# Shaping a Minibinder for a DUF3558 Protein

The starting design is a 64-residue minibinder that lays its strands against a DUF3558 domain-containing protein from a Betaproteobacteria bacterium.

Target: MRKITTMAAAALAAWMSAGAAAQDAFDACEIFTQADAQKVLGANVDPEPVNPKVKRPKVIPTCTWWSSKDGKPVSASANFRFAKTEADAQRAFEEEKLKFQTKPMLLGGSSAFWSAKQGAMQLLKGRTWLVVAVGGAKPNERDAEASRKLTEILARKL

Starting design: MLKVIAYFIGDEPSAVPVITPDGKIKKAPWDYDEDDDNFVIVEYEGKTYRIKKKDLESGDEVEI

Co-folded model of the target and the binder:
Amino acid sequence: MRKITTMAAAALAAWMSAGAAAQDAFDACEIFTQADAQKVLGANVDPEPVNPKVKRPKVIPTCTWWSSKDGKPVSASANFRFAKTEADAQRAFEEEKLKFQTKPMLLGGSSAFWSAKQGAMQLLKGRTWLVVAVGGAKPNERDAEASRKLTEILARKL
Amino acid sequence: MLKVIAYFIGDEPSAVPVITPDGKIKKAPWDYDEDDDNFVIVEYEGKTYRIKKKDLESGDEVEI
Repeated sequence: MRKITTMAAAALAAWMSAGAAAQDAFDACEIFTQADAQKVLGANVDPEPVNPKVKRPKVIPTCTWWSSKDGKPVSASANFRFAKTEADAQRAFEEEKLKFQTKPMLLGGSSAFWSAKQGAMQLLKGRTWLVVAVGGAKPNERDAEASRKLTEILARKL
Repeated sequence: MLKVIAYFIGDEPSAVPVITPDGKIKKAPWDYDEDDDNFVIVEYEGKTYRIKKKDLESGDEVEI
């Protein structure tokens, strides 16, 4: 009888704390590495990624790796959002689908979609909301297959 | 004149490279302004440029 009550309280507290800490301390470039970028951009990925360093509640952890193709710059970018609960994440992701989904899919069992409007792949895994874009600056310069491949690579790390 | 062209991922910038006067696109460090996240800071050749985020949200080339 005493054991059940104590365990339930501890589990809830640990869950809520983990979500908040992950967003505030998360370094996207530690998850999204140069080697990951090379799988979708080729071997000549600049060893210095670009990411914002300012920490604020609204700043989304983002990492970008650069390369060149036919003399033109191309990039691979990912950002990561974390909800407090899986229910919150699912609710927000469904709203995003209504706004932006062009092509739904499953990637490694996770719900995902391509958005032609954004030139980006979006994926939800647990409480983590991943957005990935590979290619040029404009949405119509993006590579949907490279974006899909990178999304699968990064989702396996979540 | 120097310009930037923002790369976006969703509604957030992911990179803000510089376009040099000869038309070349150069990687540049970028960040949010420490005091006001409606502004973006781009560093290029030892100088800093402060740009309104909403001007970058258009995805257009922006003179700096």

The binder's Tyr7, Ala15, Pro17 and Lys27 gather around the target's Trp66, and Lys27 also forms salt bridges with the target's Asp46 and Glu48. Binder residues 30 to 34 follow the target loop from Val50 to Val59. All structures and binding effects here are computed, not measured, and may be mistaken.

## 1. P13T/Y32K

Is P13T/Y32K an improvement or a regression from the starting design?

Prediction: A large regression.

The binder's Tyr32 rests on the target's Pro52, Val54 and Val59, while Pro13 only grazes the target's Thr62. The mutant has no reliable pose, though lysine plausibly suits that greasy patch poorly. The start remains the working design.

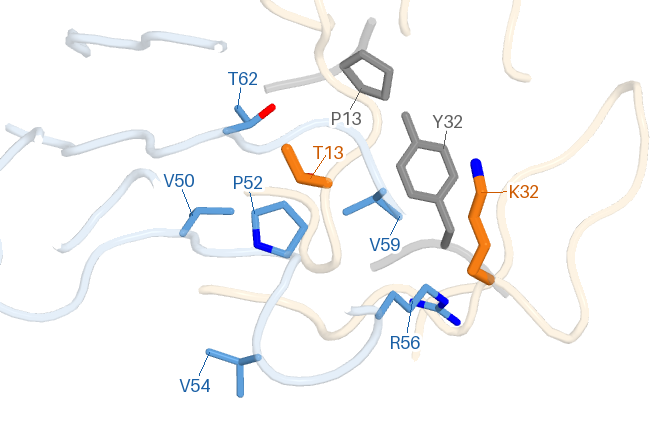
Y32K and P13T near the target's Pro52, Val54, Val59 and Thr62, with old side chains gray, new ones orange and target residues blue. These views use one predicted model apiece and draw its polar contacts as dashes; a bond that most other predictions lack is treated as absent in the text.

## 2. A15P/K27E

With A15P/K27E, does the binder become less sticky?

Prediction: Yes, much less.

No dependable pose emerges. Glutamate at binder position 27 would face the target's acidic Asp46 and Glu48, and proline removes a backbone NH from the binder's second strand. Either could be responsible.

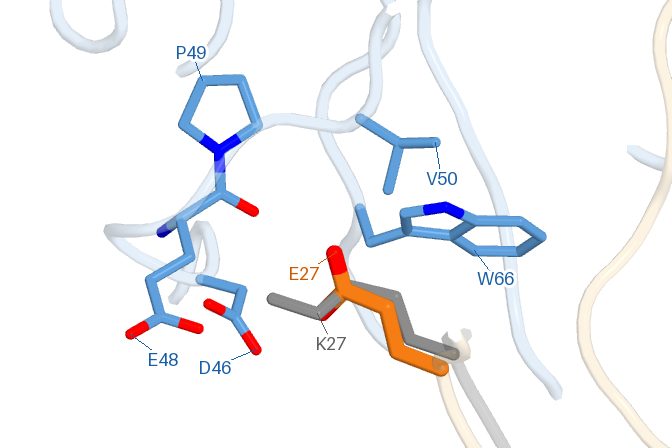
K27E, overlaid on the earlier pose, near the target's Asp46 and Glu48.

## 3. Y7H/K27Y

Is Y7H/K27Y a stronger or weaker binder than the working design?

Prediction: Far weaker.

Again the pose is uncertain. Histidine shrinks the binder's ring beside the target's Trp66, and tyrosine cannot make Lys27's salt bridges, but their effects cannot be separated.

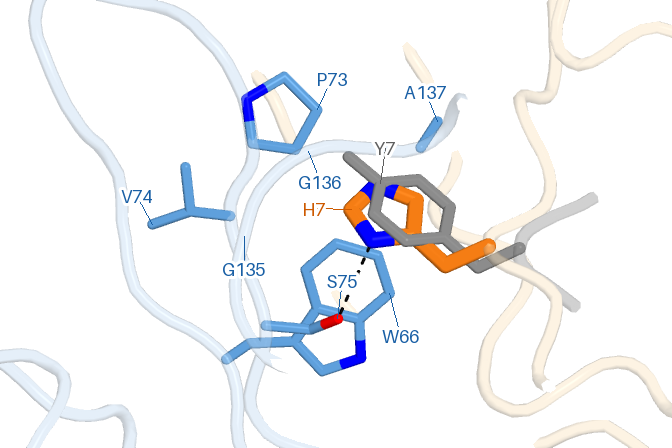
Y7H near the target's Trp66, Ser75 and Ala137.

## 4. S14I/K27Y

Does S14I/K27Y advance binding or set it back?

Prediction: A large setback.

The binder's Tyr27 still lies against the target's Val50 and Trp66 but loses the salt bridges and the hydrogen bond to Glu48's backbone. The binder's Ile14 keeps a backbone bond to the target's Thr64 but cannot hydrogen-bond to Ser77. Packing apparently cannot compensate for these polar links.

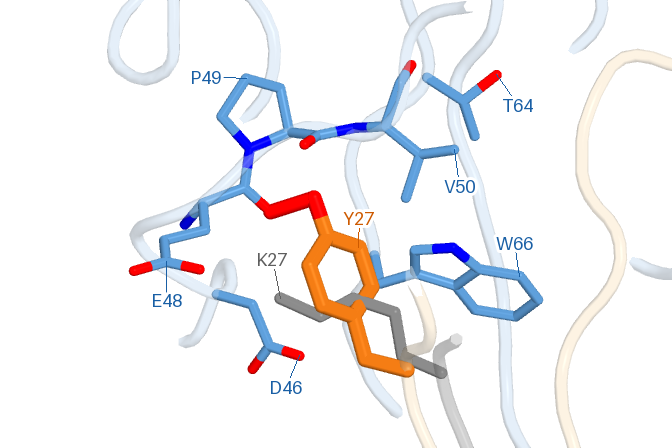
K27Y near the target's Asp46, Glu48, Val50 and Trp66.

## 5. A6V/P17G

Does A6V/P17G loosen the binder's grip?

Prediction: No, it tightens it.

The binder's Val6 makes no lasting target contact, and Gly17 only brushes the target's Trp66, where proline packed. The contacts do not explain the gain, although valine generally suits strands better than alanine. This mutant becomes the working design.

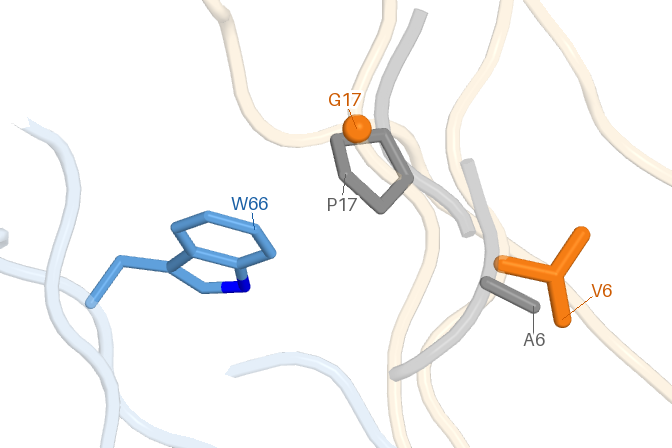
P17G and A6V, shown with the target's Trp66.

## 6. K27N/S58W

Is K27N/S58W stronger or weaker than the working design?

Prediction: Much weaker.

The binder's short, neutral Asn27 touches the target's Trp66 but loses the links to Asp46 and Glu48. In the working design, the binder's Ser58 hydrogen-bonds to the target's Arg142 and Ala137 backbone; tryptophan there finds no steady partner. Both losses may matter.

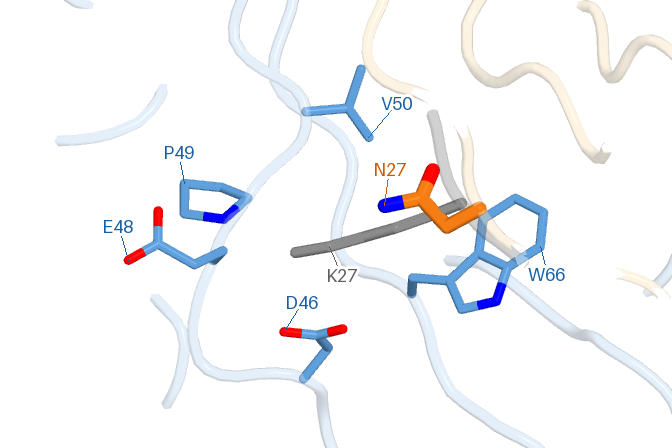
K27N near the target's Asp46, Glu48 and Trp66.

## 7. I25S/K27R

For binding, is I25S/K27R a step forward or back?

Prediction: A step back.

The binder's Arg27 preserves the salt bridge to the target's Asp46 but not the bond to Glu48's backbone. Its Ser25 still meets the target's Pro73, with less nonpolar surface. Retained charge may explain why this falls less than the earlier mutants at position 27.

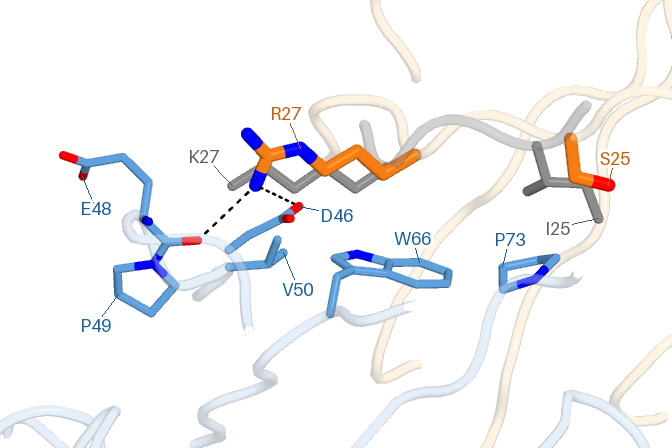
K27R and I25S near the target's Asp46, Glu48 and Pro73.

## 8. D31E/G59H

Does D31E/G59H make the binder less sticky?

Prediction: Yes, considerably.

The binder's Asp31 hydrogen-bonds to the backbone of the target's Lys53 and Val54. Glutamate has the same charge yet loses both bonds, suggesting that length matters. Binder position 59 stays at the fringe, skimming the target's Lys138.

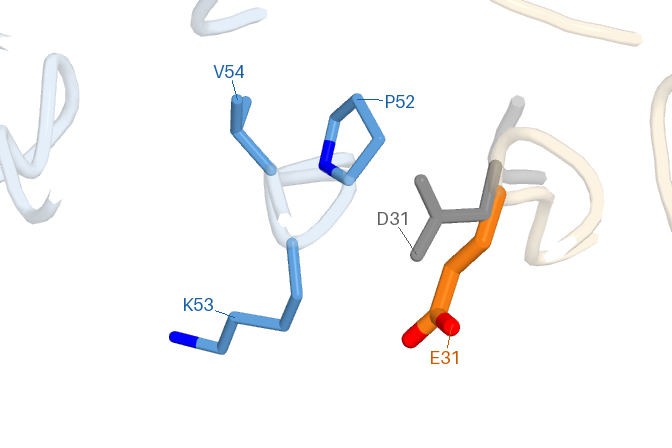
D31E beside the target's Pro52, Lys53 and Val54.

## 9. A28M/D31W

Does A28M/D31W bind more strongly or more weakly?

Prediction: Far more weakly.

The binder's Trp31 leans on the target's Lys53 and Val54 without aspartate's hydrogen bonds, and neighboring Tyr32 slips off the target's Pro52 and Val54. The binder's Met28, like alanine, hardly reaches the target's Val50. This loop seems to prefer a compact hydrogen-bond acceptor to bulk.

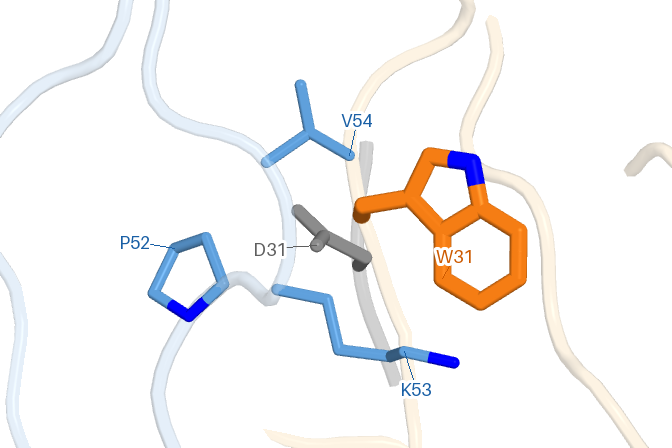
D31W beside the target's Pro52, Lys53 and Val54.

## 10. E12K/D35V

Is E12K/D35V an improvement or a regression?

Prediction: A severe regression.

Binder position 12 loses its packing on the target's Ile60, and position 35 its faint contact with Arg56. The binder's Lys27 also lets go of the target's Asp46 and Glu48. Removing acids near the target's Arg81 and Arg56 may be unfavorable.

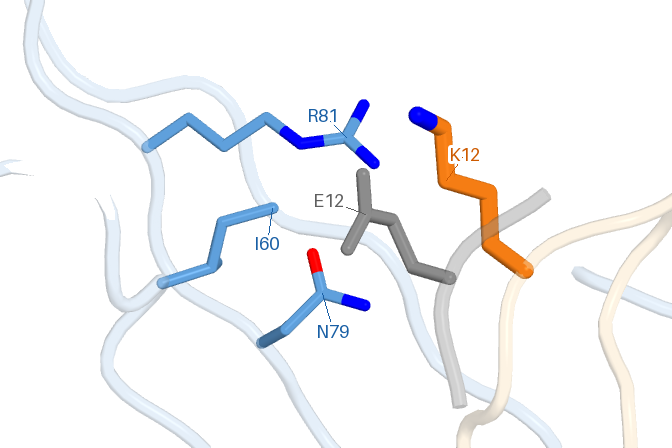
E12K near the target's Ile60, Asn79 and Arg81.

## 11. A15S

With A15S, does the binder lose stickiness?

Prediction: No, it becomes stickier.

The binder's Ser15 retains alanine's packing on the target's Trp66 and adds a hydrogen bond to it. The binder's Ile25 now reaches that tryptophan too. This lone replacement earns the credit, probably by supplying a hydroxyl with little extra bulk, and joins the working design.

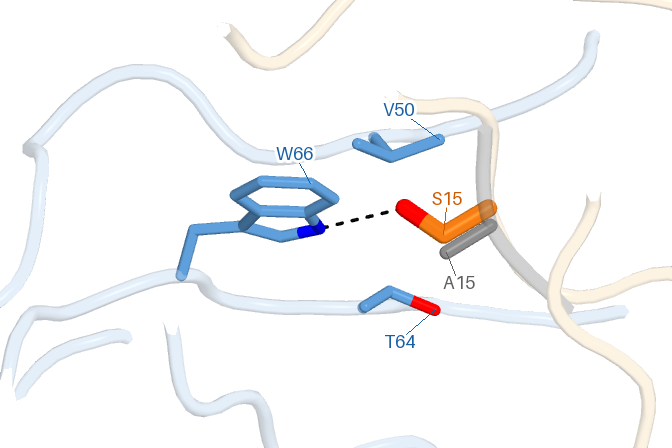
A15S beside the target's Val50, Thr64 and Trp66.

## 12. P13L/D37G

Is P13L/D37G stronger or weaker than the working design?

Prediction: Neither, about on par.

The binder's Leu13 remains marginal at the target's Thr62. Its Gly37 gives up aspartate's salt bridge to the target's Arg56 and packing on Lys58. That bridge may be dispensable, or small packing gains along the binder's first strand may offset it. The working design stands.

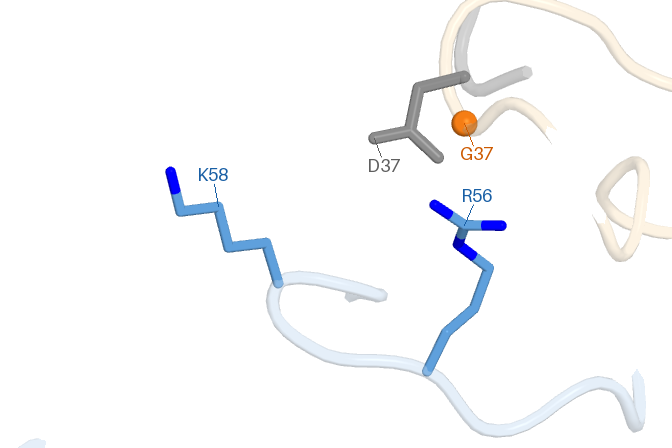
D37G near the target's Arg56 and Lys58.

## 13. Y7F/D37T

Does Y7F/D37T improve on the working design or fall behind?

Prediction: It improves on it.

Without tyrosine's hydroxyl, the binder's Phe7 keeps the target's Trp66 and Ala137 and adds Pro73, Val74, Ser75 and Gly136. The binder's Thr37 trades the salt bridge for packing on the target's Arg56 and Val59. Either fit could help, and both replacements carry forward.

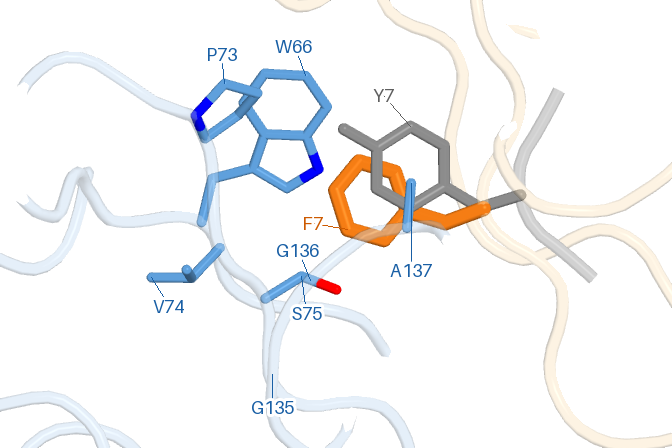
Y7F among the target's Trp66, Pro73, Val74, Ser75, Gly136 and Ala137.

## 14. D11E/S15Q

Does D11E/S15Q weaken the binder's hold?

Prediction: Yes, it does.

The binder's Gln15 loses serine's hydrogen bond to the target's Trp66 and its contact with Val50, while Phe7 also leaves that tryptophan. Glutamine may be too long here. Binder position 11 loses only a glancing contact with the target's Gln118.

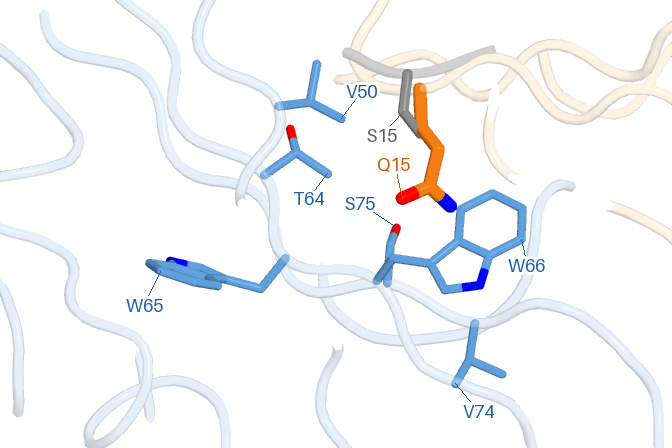
S15Q near the target's Val50, Thr64 and Trp66.

## 15. F7S/Y32L

Is F7S/Y32L the stronger or the weaker binder?

Prediction: The weaker, by far.

The binder's Ser7 gains a hydrogen bond to the target's Arg142 but keeps only Ala137 among the ring's partners. Its Leu32 abandons the target's Val54 and Val59. Losing aromatic packing at both sites is the likely cost.

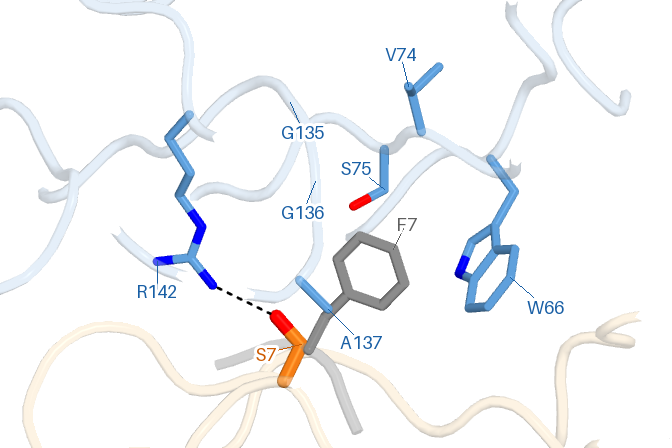
F7S near the target's Trp66, Ala137 and Arg142.

## 16. F7H/W30L

Is F7H/W30L a gain or a loss for binding?

Prediction: Neither; it performs on par.

The binder's His7 holds only the target's Trp66 and Ala137, and Leu30 just grazes Pro52, which the binder's Tyr32 now contacts. Thinner packing carries no evident cost, so a smaller ring seems tolerable here. In hindsight, this points toward K27Y in mutant 3. The working design is unchanged.

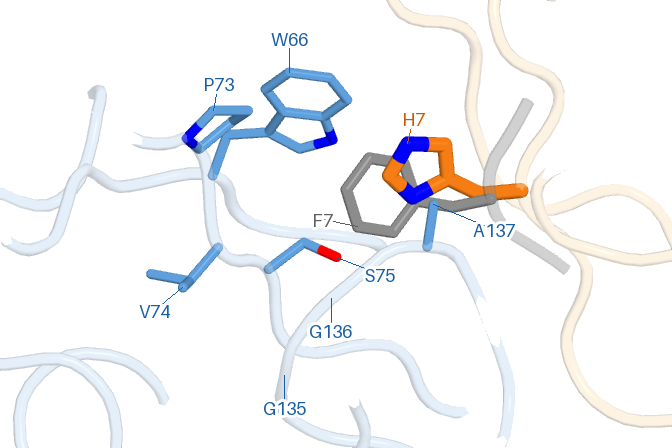
F7H near the target's Trp66 and Ala137.

## What the target wants

The best design is mutant 13, carrying A6V/Y7F/A15S/P17G/D37T. It is predicted to bind far better than the start, with a confidently modelled interface.

Final design: MLKVIVFFIGDEPSSVGVITPDGKIKKAPWDYDEDDTNFVIVEYEGKTYRIKKKDLESGDEVEI

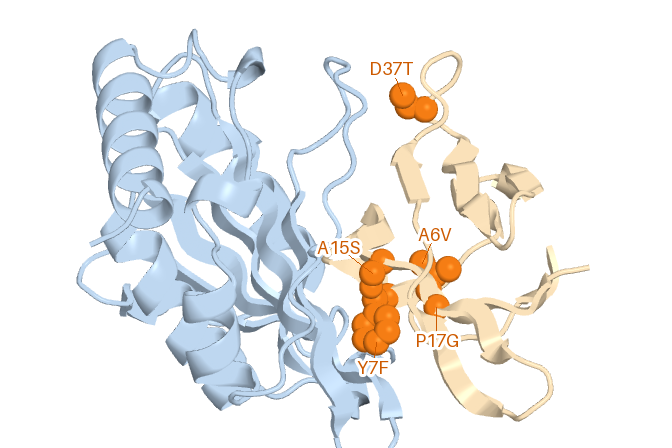
The final complex, with the target pale blue, the binder pale orange and side chains that differ from the start as orange spheres.

Around the target's Trp66, the predictions favor a ring at binder position 7, with phenylalanine packing most widely, and a small hydrogen-bonding serine at 15. They favor lysine at 27, facing the target's Asp46 and Glu48. Along the target's loop, they favor aspartate at binder position 31 to bond with the backbone and tyrosine at 32 to cover the valines.

The binder's Ser14 and Ser58 supply further hydrogen bonds, and Ile9 and Ile25 add packing. Binder positions 13, 30 and 37 appear more forgiving.

The predictions argue against removing the positive charge at binder position 27, lengthening 15 or 31, dropping the rings at 7 and 32, or stripping the acids at 12 and 35. Because nearly all replacements come in pairs, these preferences are inferences; only Ser15 is tested alone.